# Shaping a nanobody against UPF0235 protein A3K64_00845

The starting design is a 126-residue nanobody with no reliably predicted position on its target, UPF0235 protein A3K64_00845 (possibly a single domain of it). Every structure and binding effect here is computed, not measured.

Target: MKINVIVIPNAKDSEVIKIDETNYKVRVDAPALDGKANKRLIEILSEYFKVQKSLISIIKGLKGKNKIIEIDM

Starting nanobody: QVQLQESGGGLVQAGGSLRLSCAASGNISSIHEVGWYRQAPGKERELVASILGKSIKNYADSVKGRFTISRDNAKNTVYLQMNSLKPEDTAVYYCAARKSTGVPGFGTKPSDWDYWGQGTQVTVSS

The predicted pose of the binder on its target:
Amino acid sequence: MKINVIVIPNAKDSEVIKIDETNYKVRVDAPALDGKANKRLIEILSEYFKVQKSLISIIKGLKGKNKIIEIDM
Amino acid sequence: QVQLQESGGGLVQAGGSLRLSCAASGNISSIHEVGWYRQAPGKERELVASILGKSIKNYADSVKGRFTISRDNAKNTVYLQMNSLKPEDTAVYYCAARKSTGVPGFGTKPSDWDYWGQGTQVTVSS
């Protein structure tokens, strides 16, 4: 499964906002620095989808706020 | 089985604050989401706030900025800090919990929740 995620870093709390079946907005409680937000995003998505972190990958947008995420469910 | 025990309800003046507690006991390792619902007289239960997994929070629009959900894993307790209370917040507040075997994401309706507490009355006077 592939989804589009808009990431908002430096949030006080983590939040997941489902826009539709393939589009999400995720508030990440980590800085956009040294991959910290990307790592935290994977943790958040792992909890949200109930899928192991190893089955979640950022396939586009590693450095940007708009990401394509692959989830092997 | 999981048991949920609410506490912290009561009577408070408008503008005041209360903190609700929900202590969980039993087979709590199976719980994926804990949340607060409320039901005012003549109305349906509505979601107030929930916490999914360890950290993912959800709030009803009517309480954002005023209410904060948090958890203390050592005590197996979820808190609802209610600030800037209004008369329209008057309701019975229910703690609810949902097993990890349910659908992904947040519970969206009362039937998604496996365990319910008995409720605690919150009354906000004008």

Numbering is sequential along each chain. Each round edits the best nanobody so far, called the parent sequence.

## Round 1: Leu52Met and Lys57His

Both edits fall in CDR2, where neither original residue has contacts we can trust. Against the parent sequence, the predicted outcome is a loss. The variant also lacks a settled pose, and we cannot separate the two edits' effects.

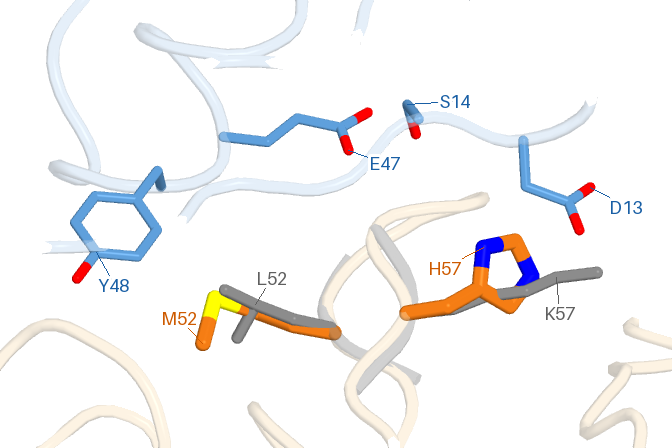
Leu52Met and Lys57His near target Asp13, Ser14, Glu47 and Tyr48, with old side chains gray, new ones orange and target residues blue. Here and below, any dashes link polar atoms that lie close in one sampled model; only those that persist from model to model count as bonds in the text.

## Round 2: Ile56Met

This CDR2 edit swaps a branched side chain, with no known partners yet, for a flexible one. The prediction flags a possible drop in affinity. The placement remains uncertain, so no contacts explain it.

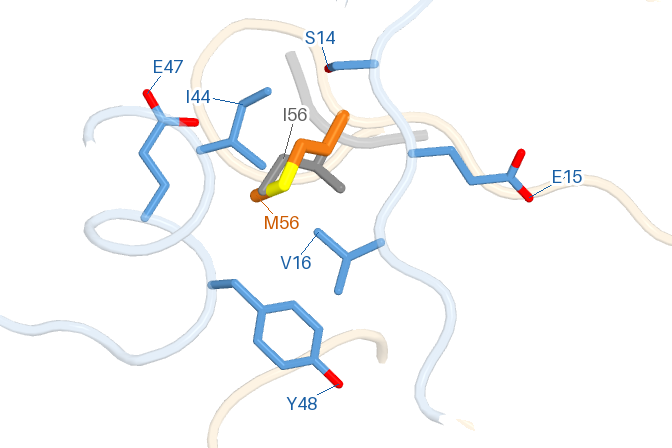
Ile56Met with target Ser14, Glu15, Val16, Ile44, Glu47 and Tyr48.

## Round 3: His32Tyr and Gly107Ser

His32 is in CDR1 and Gly107 in CDR3, neither with assignable contacts. In short, binding is predicted to improve, and both edits enter the parent sequence.

A credible pose now appears. Tyr32 hydrogen-bonds to the backbone of target Tyr48 and rests against target Lys50, while Ser107 makes no lasting contact. Tyrosine may supply an anchor, but neither edit is tested alone.

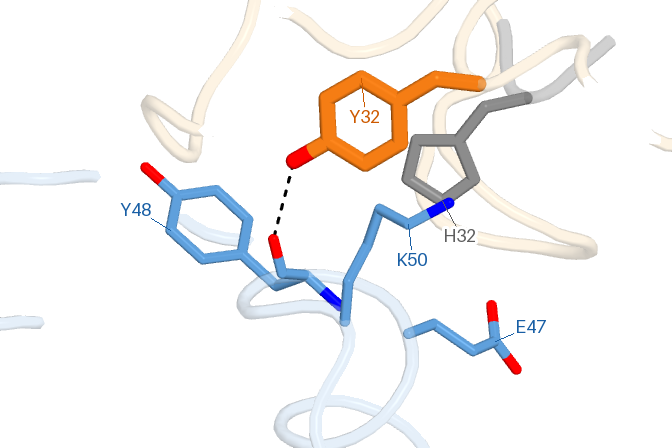
His32Tyr with target Glu47, Tyr48 and Lys50.

## Round 4: Gly53Pro

Gly53, in CDR2, only grazes target Glu47. Relative to the parent sequence, the computed result is a large loss. The pose becomes unreliable, perhaps because proline forbids a backbone shape that glycine allows.

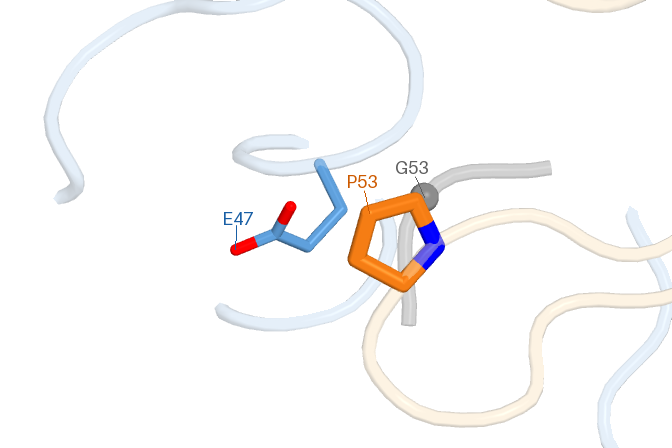
Gly53Pro beside target Glu47.

## Round 5: Ser100Trp

Ser100, in CDR3, lies against target Lys50. This edit comes up as a possible gain in predicted affinity, and it is carried forward. Trp100 keeps the same partner, and its broad ring plausibly covers more of the lysine's hydrocarbon stem.

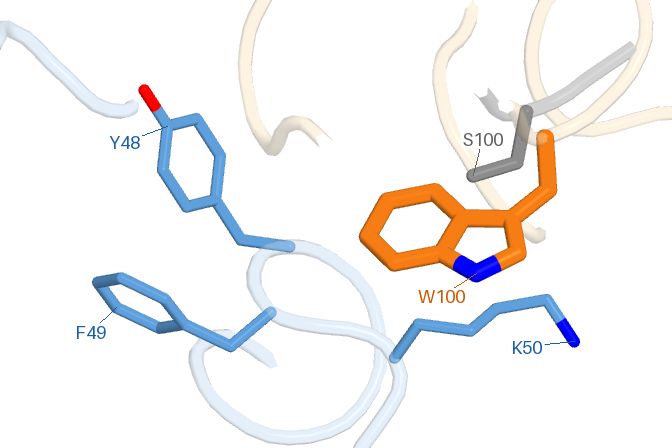
Ser100Trp with target Tyr48, Phe49 and Lys50.

## Round 6: Gly105Arg

Gly105, also in CDR3, brushes target Tyr48. The short version is much weaker predicted binding. Arg105 makes the same glancing contact, so the interface offers little explanation; the loop may need glycine's flexibility.

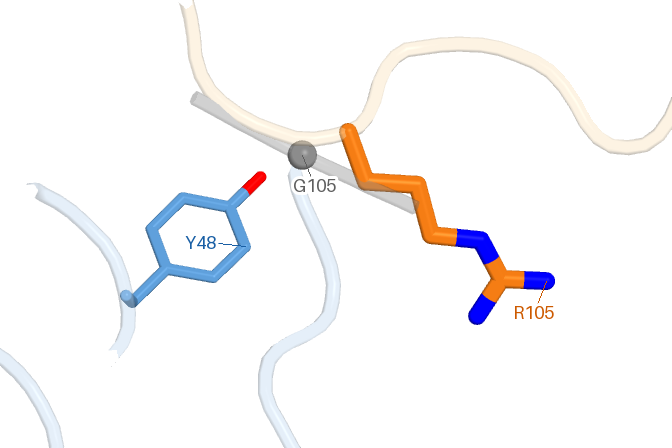
Gly105Arg beside target Tyr48.

## Round 7: Tyr59Ile

Tyr59, at the end of CDR2, just reaches target Asp13. Set against the parent sequence, the modelled outcome is a heavy loss. The nanobody no longer docks convincingly. With so little contact at stake, the branched replacement may be disturbing the nanobody's own structure.

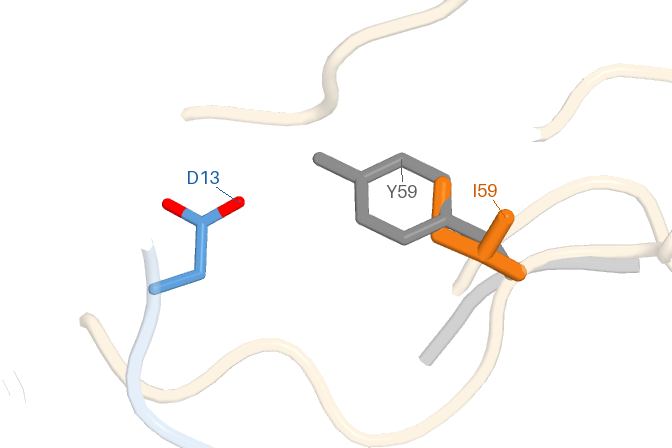
Tyr59Ile near target Asp13, with the variant laid onto the parent sequence's pose.

## Round 8: Trp100Arg

Trp100 leans on target Lys50, and the edit replaces its ring with a positive charge. The prediction points to a steep fall in affinity.

The nanobody's Arg100 and Gly102 now make backbone hydrogen bonds to Lys50, and Gly105 pairs backbones with target Tyr48. Pro104 shifts from Tyr48 to Lys50, while Ser55 loses its backbone bond to target Glu47. The new bonds apparently cannot repay the lost packing, and arginine may be unwelcome beside a lysine.

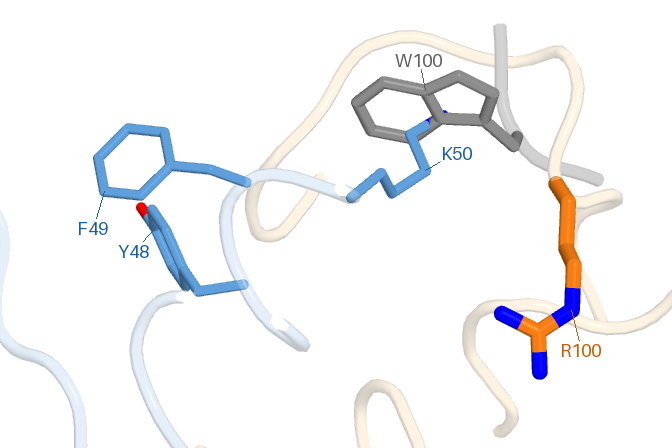
Trp100Arg with target Tyr48, Phe49 and Lys50.

## Round 9: Tyr59His

Tyr59, with its marginal contact to target Asp13, now becomes a smaller, polar ring. Put briefly, predicted binding is much better, and His59 joins the parent sequence.

His59 has no persistent target contact, so the gain is not explained directly. Given the isoleucine result, a compact, flat ring may best support CDR2.

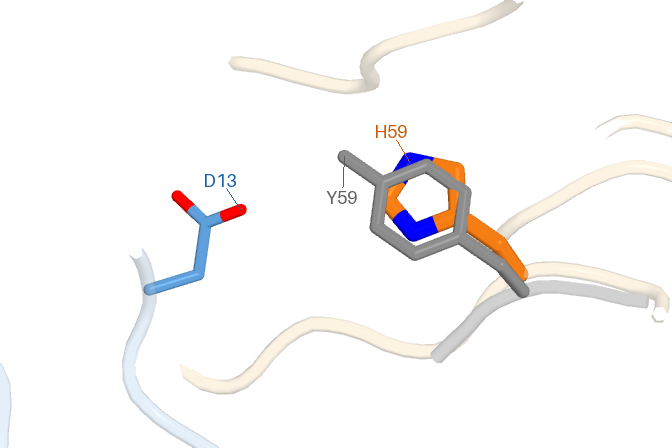
Tyr59His near target Asp13.

## Round 10: Ile56Val

Ile56 now nestles among target Glu15, Val16, Ile44, Glu47 and Tyr48, bridging a strand and a helix. Compared with the parent sequence, valine is a predicted loss.

Val56 no longer reaches Glu15 or Tyr48, although the nanobody's Phe106 picks up Tyr48. Valine probably underfills the site. Methionine also fared worse, albeit without a settled pose, suggesting that shape matters as well as size.

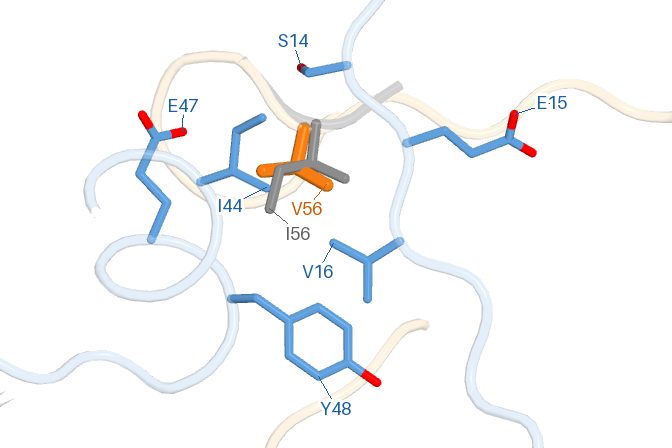
Ile56Val with target Ser14, Glu15, Val16, Ile44, Glu47 and Tyr48.

## Round 11: Tyr32Trp

Tyr32 holds the backbone of target Tyr48 through a hydrogen bond. The larger ring is flagged for a major loss of predicted affinity. Trp32 lies against target Tyr48 and Lys50, and the nanobody's Phe106 also meets Tyr48, but the hydrogen bond is gone. Extra packing seems a poor substitute for a well-placed hydroxyl.

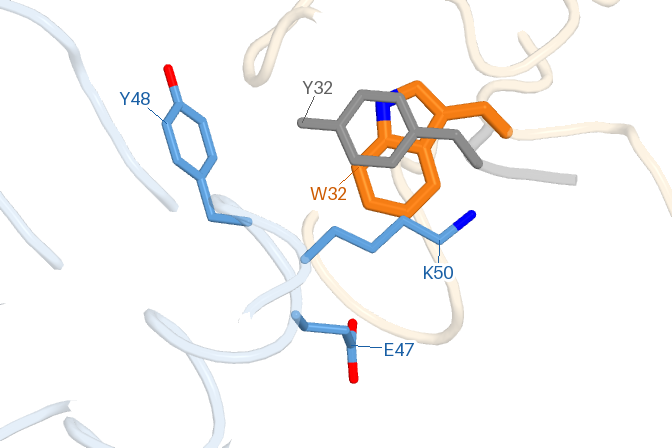
Tyr32Trp with target Glu47, Tyr48 and Lys50.

## Round 12: Leu52Phe and Gly53Asp

In CDR2, Leu52 sits against target Tyr48, and Gly53 skims target Glu47. The upshot is far poorer predicted binding.

Phe52 touches both target residues, while the nanobody's Lys54 gains packing and Ile56 a backbone hydrogen bond, each with Glu47. Asp53 forms a salt bridge with target Lys50 but brings its negative charge close to Glu47. Repulsion, crowding or the loss of glycine could be responsible, and the paired edits leave that open.

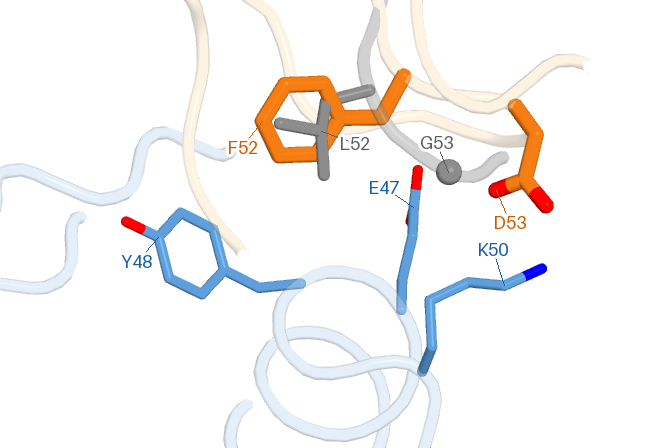
Leu52Phe and Gly53Asp with target Glu47, Tyr48 and Lys50.

## Round 13: Ser29Tyr

Ser29, in CDR1, has no regular partner on the target. Next to the parent sequence, tyrosine gives a computed loss. It finds no partner either, so any cost of its bulk is presumably indirect.

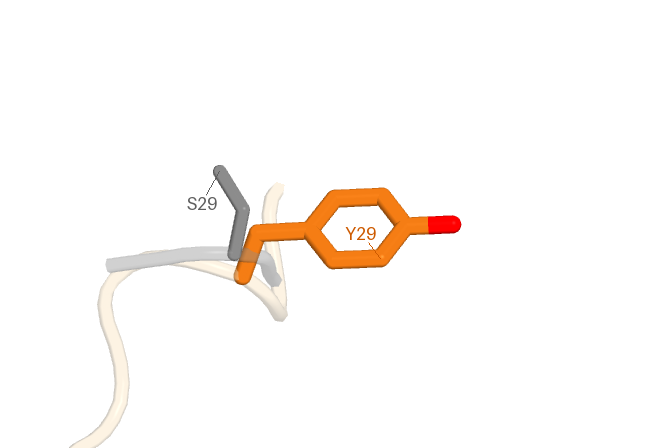
Ser29Tyr, with no target residue close enough to draw.

## Round 14: Ser29Gly and Trp100Pro

Ser29 stands clear of the target, whereas Trp100 covers target Lys50. The pair registers as a possible decline in predicted affinity. Gly29 remains out of contact, and Pro100 still touches Lys50. Proline's smaller surface could be the cause, but this round alone cannot assign it.

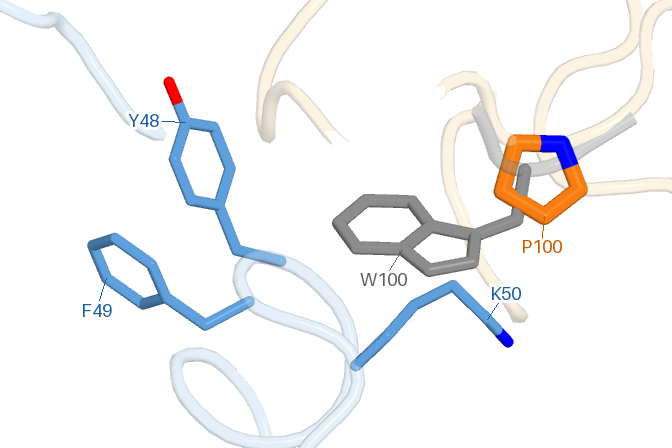
Trp100Pro with target Tyr48, Phe49 and Lys50.

## Round 15: Ser55Leu

Ser55, in CDR2, hydrogen-bonds to target Arg40 and Glu47, with further backbone bonds to target Ser14 and Glu47. In brief, binding is expected to be much worse.

Leu55 presses against target Arg40, Glu43, Ile44 and Glu47, but of the hydrogen bonds only the backbone one to Glu47 survives. A greasy side chain probably leaves these charged groups poorly satisfied.

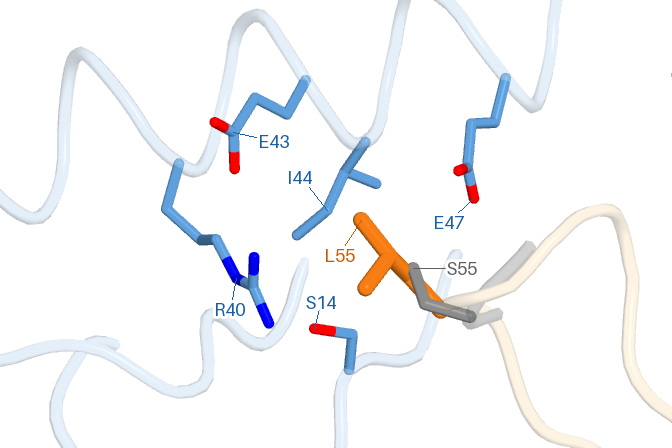
Ser55Leu with target Ser14, Arg40, Glu43, Ile44 and Glu47.

## Round 16: Tyr32Leu

This edit removes both the ring and the hydroxyl of Tyr32, which bonds to the backbone of target Tyr48. With the parent sequence as reference, the predicted loss is large. The pose becomes uncertain. Like tryptophan, leucine lacks the hydroxyl, which strengthens the case for that bond as an anchor.

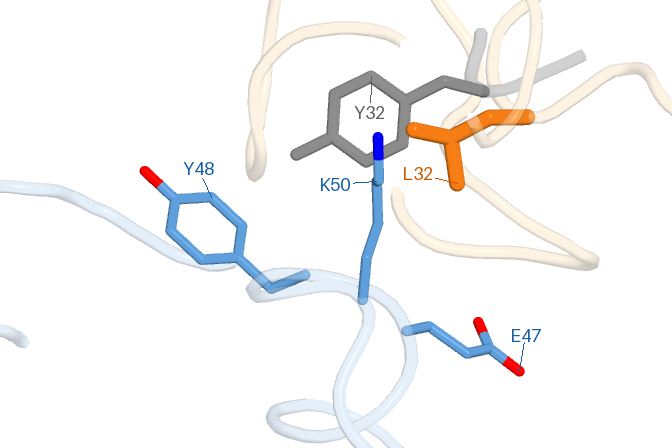
Tyr32Leu with target Glu47, Tyr48 and Lys50.

## Round 17: Ser29Gly

Ser29, still without a target partner, now becomes glycine on its own. The prediction suggests little or no change in affinity, and the parent sequence stands. Gly29 makes no lasting contact either. This implicates Trp100Pro in the loss of round 14.

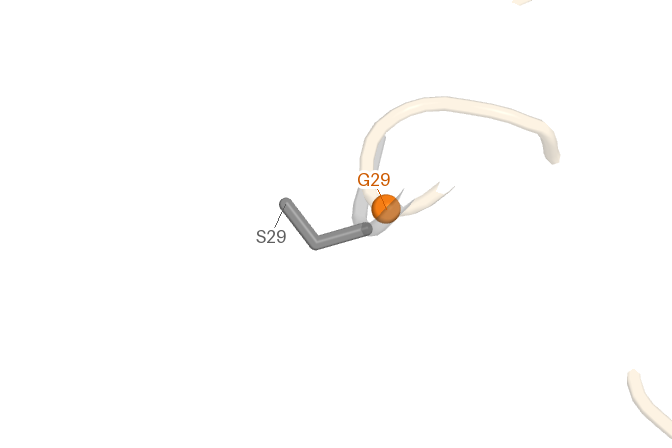
Ser29Gly, with no target residue near enough to show.

## The best design and what the target wants

The best design comes from round 9 and carries His32Tyr, Tyr59His, Ser100Trp and Gly107Ser. It has a confidently modelled interface and is predicted to bind far better than the start.

Final nanobody: QVQLQESGGGLVQAGGSLRLSCAASGNISSIYEVGWYRQAPGKERELVASILGKSIKNHADSVKGRFTISRDNAKNTVYLQMNSLKPEDTAVYYCAARKWTGVPGFSTKPSDWDYWGQGTQVTVSS

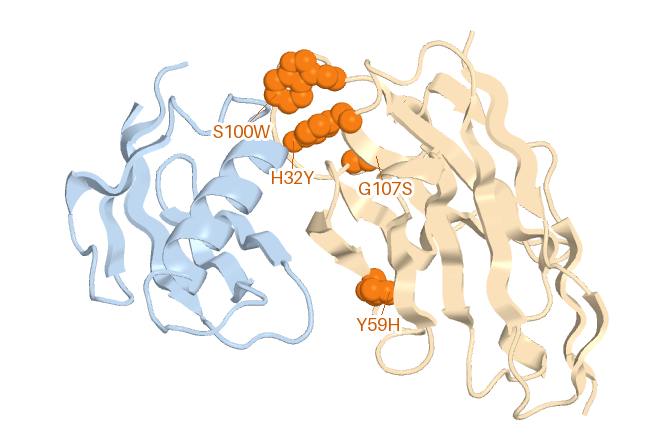
The final complex, with the target pale blue, the nanobody pale orange and side chains that differ from the start as orange spheres.

CDR2 carries most of the interface. The predictions favor a small hydrogen-bonding serine at 55, facing target Arg40 and Glu47, and a branched, hydrophobic isoleucine at 56, among target Val16, Ile44 and Tyr48. Around them, the nanobody's Leu52 rests on target Tyr48 and Lys54 makes a backbone bond to target Glu47. Its Lys57 forms a salt bridge with target Asp13 and pairs backbones with target Ser14.

From the other loops, the predictions favor tyrosine at 32 to bond with the backbone of target Tyr48, and tryptophan at 100 to cover target Lys50. The nanobody's Pro104 adds packing on target Tyr48 and Phe49. Histidine at 59 and glycine at 53 and 105 are also preferred, perhaps for loop shape.

The predictions disfavor bulk at 29, a positive charge at 100 or 105, proline at 53 or 100, isoleucine at 59, and trading the hydrogen bonds at 32 or 55 for hydrophobic contact.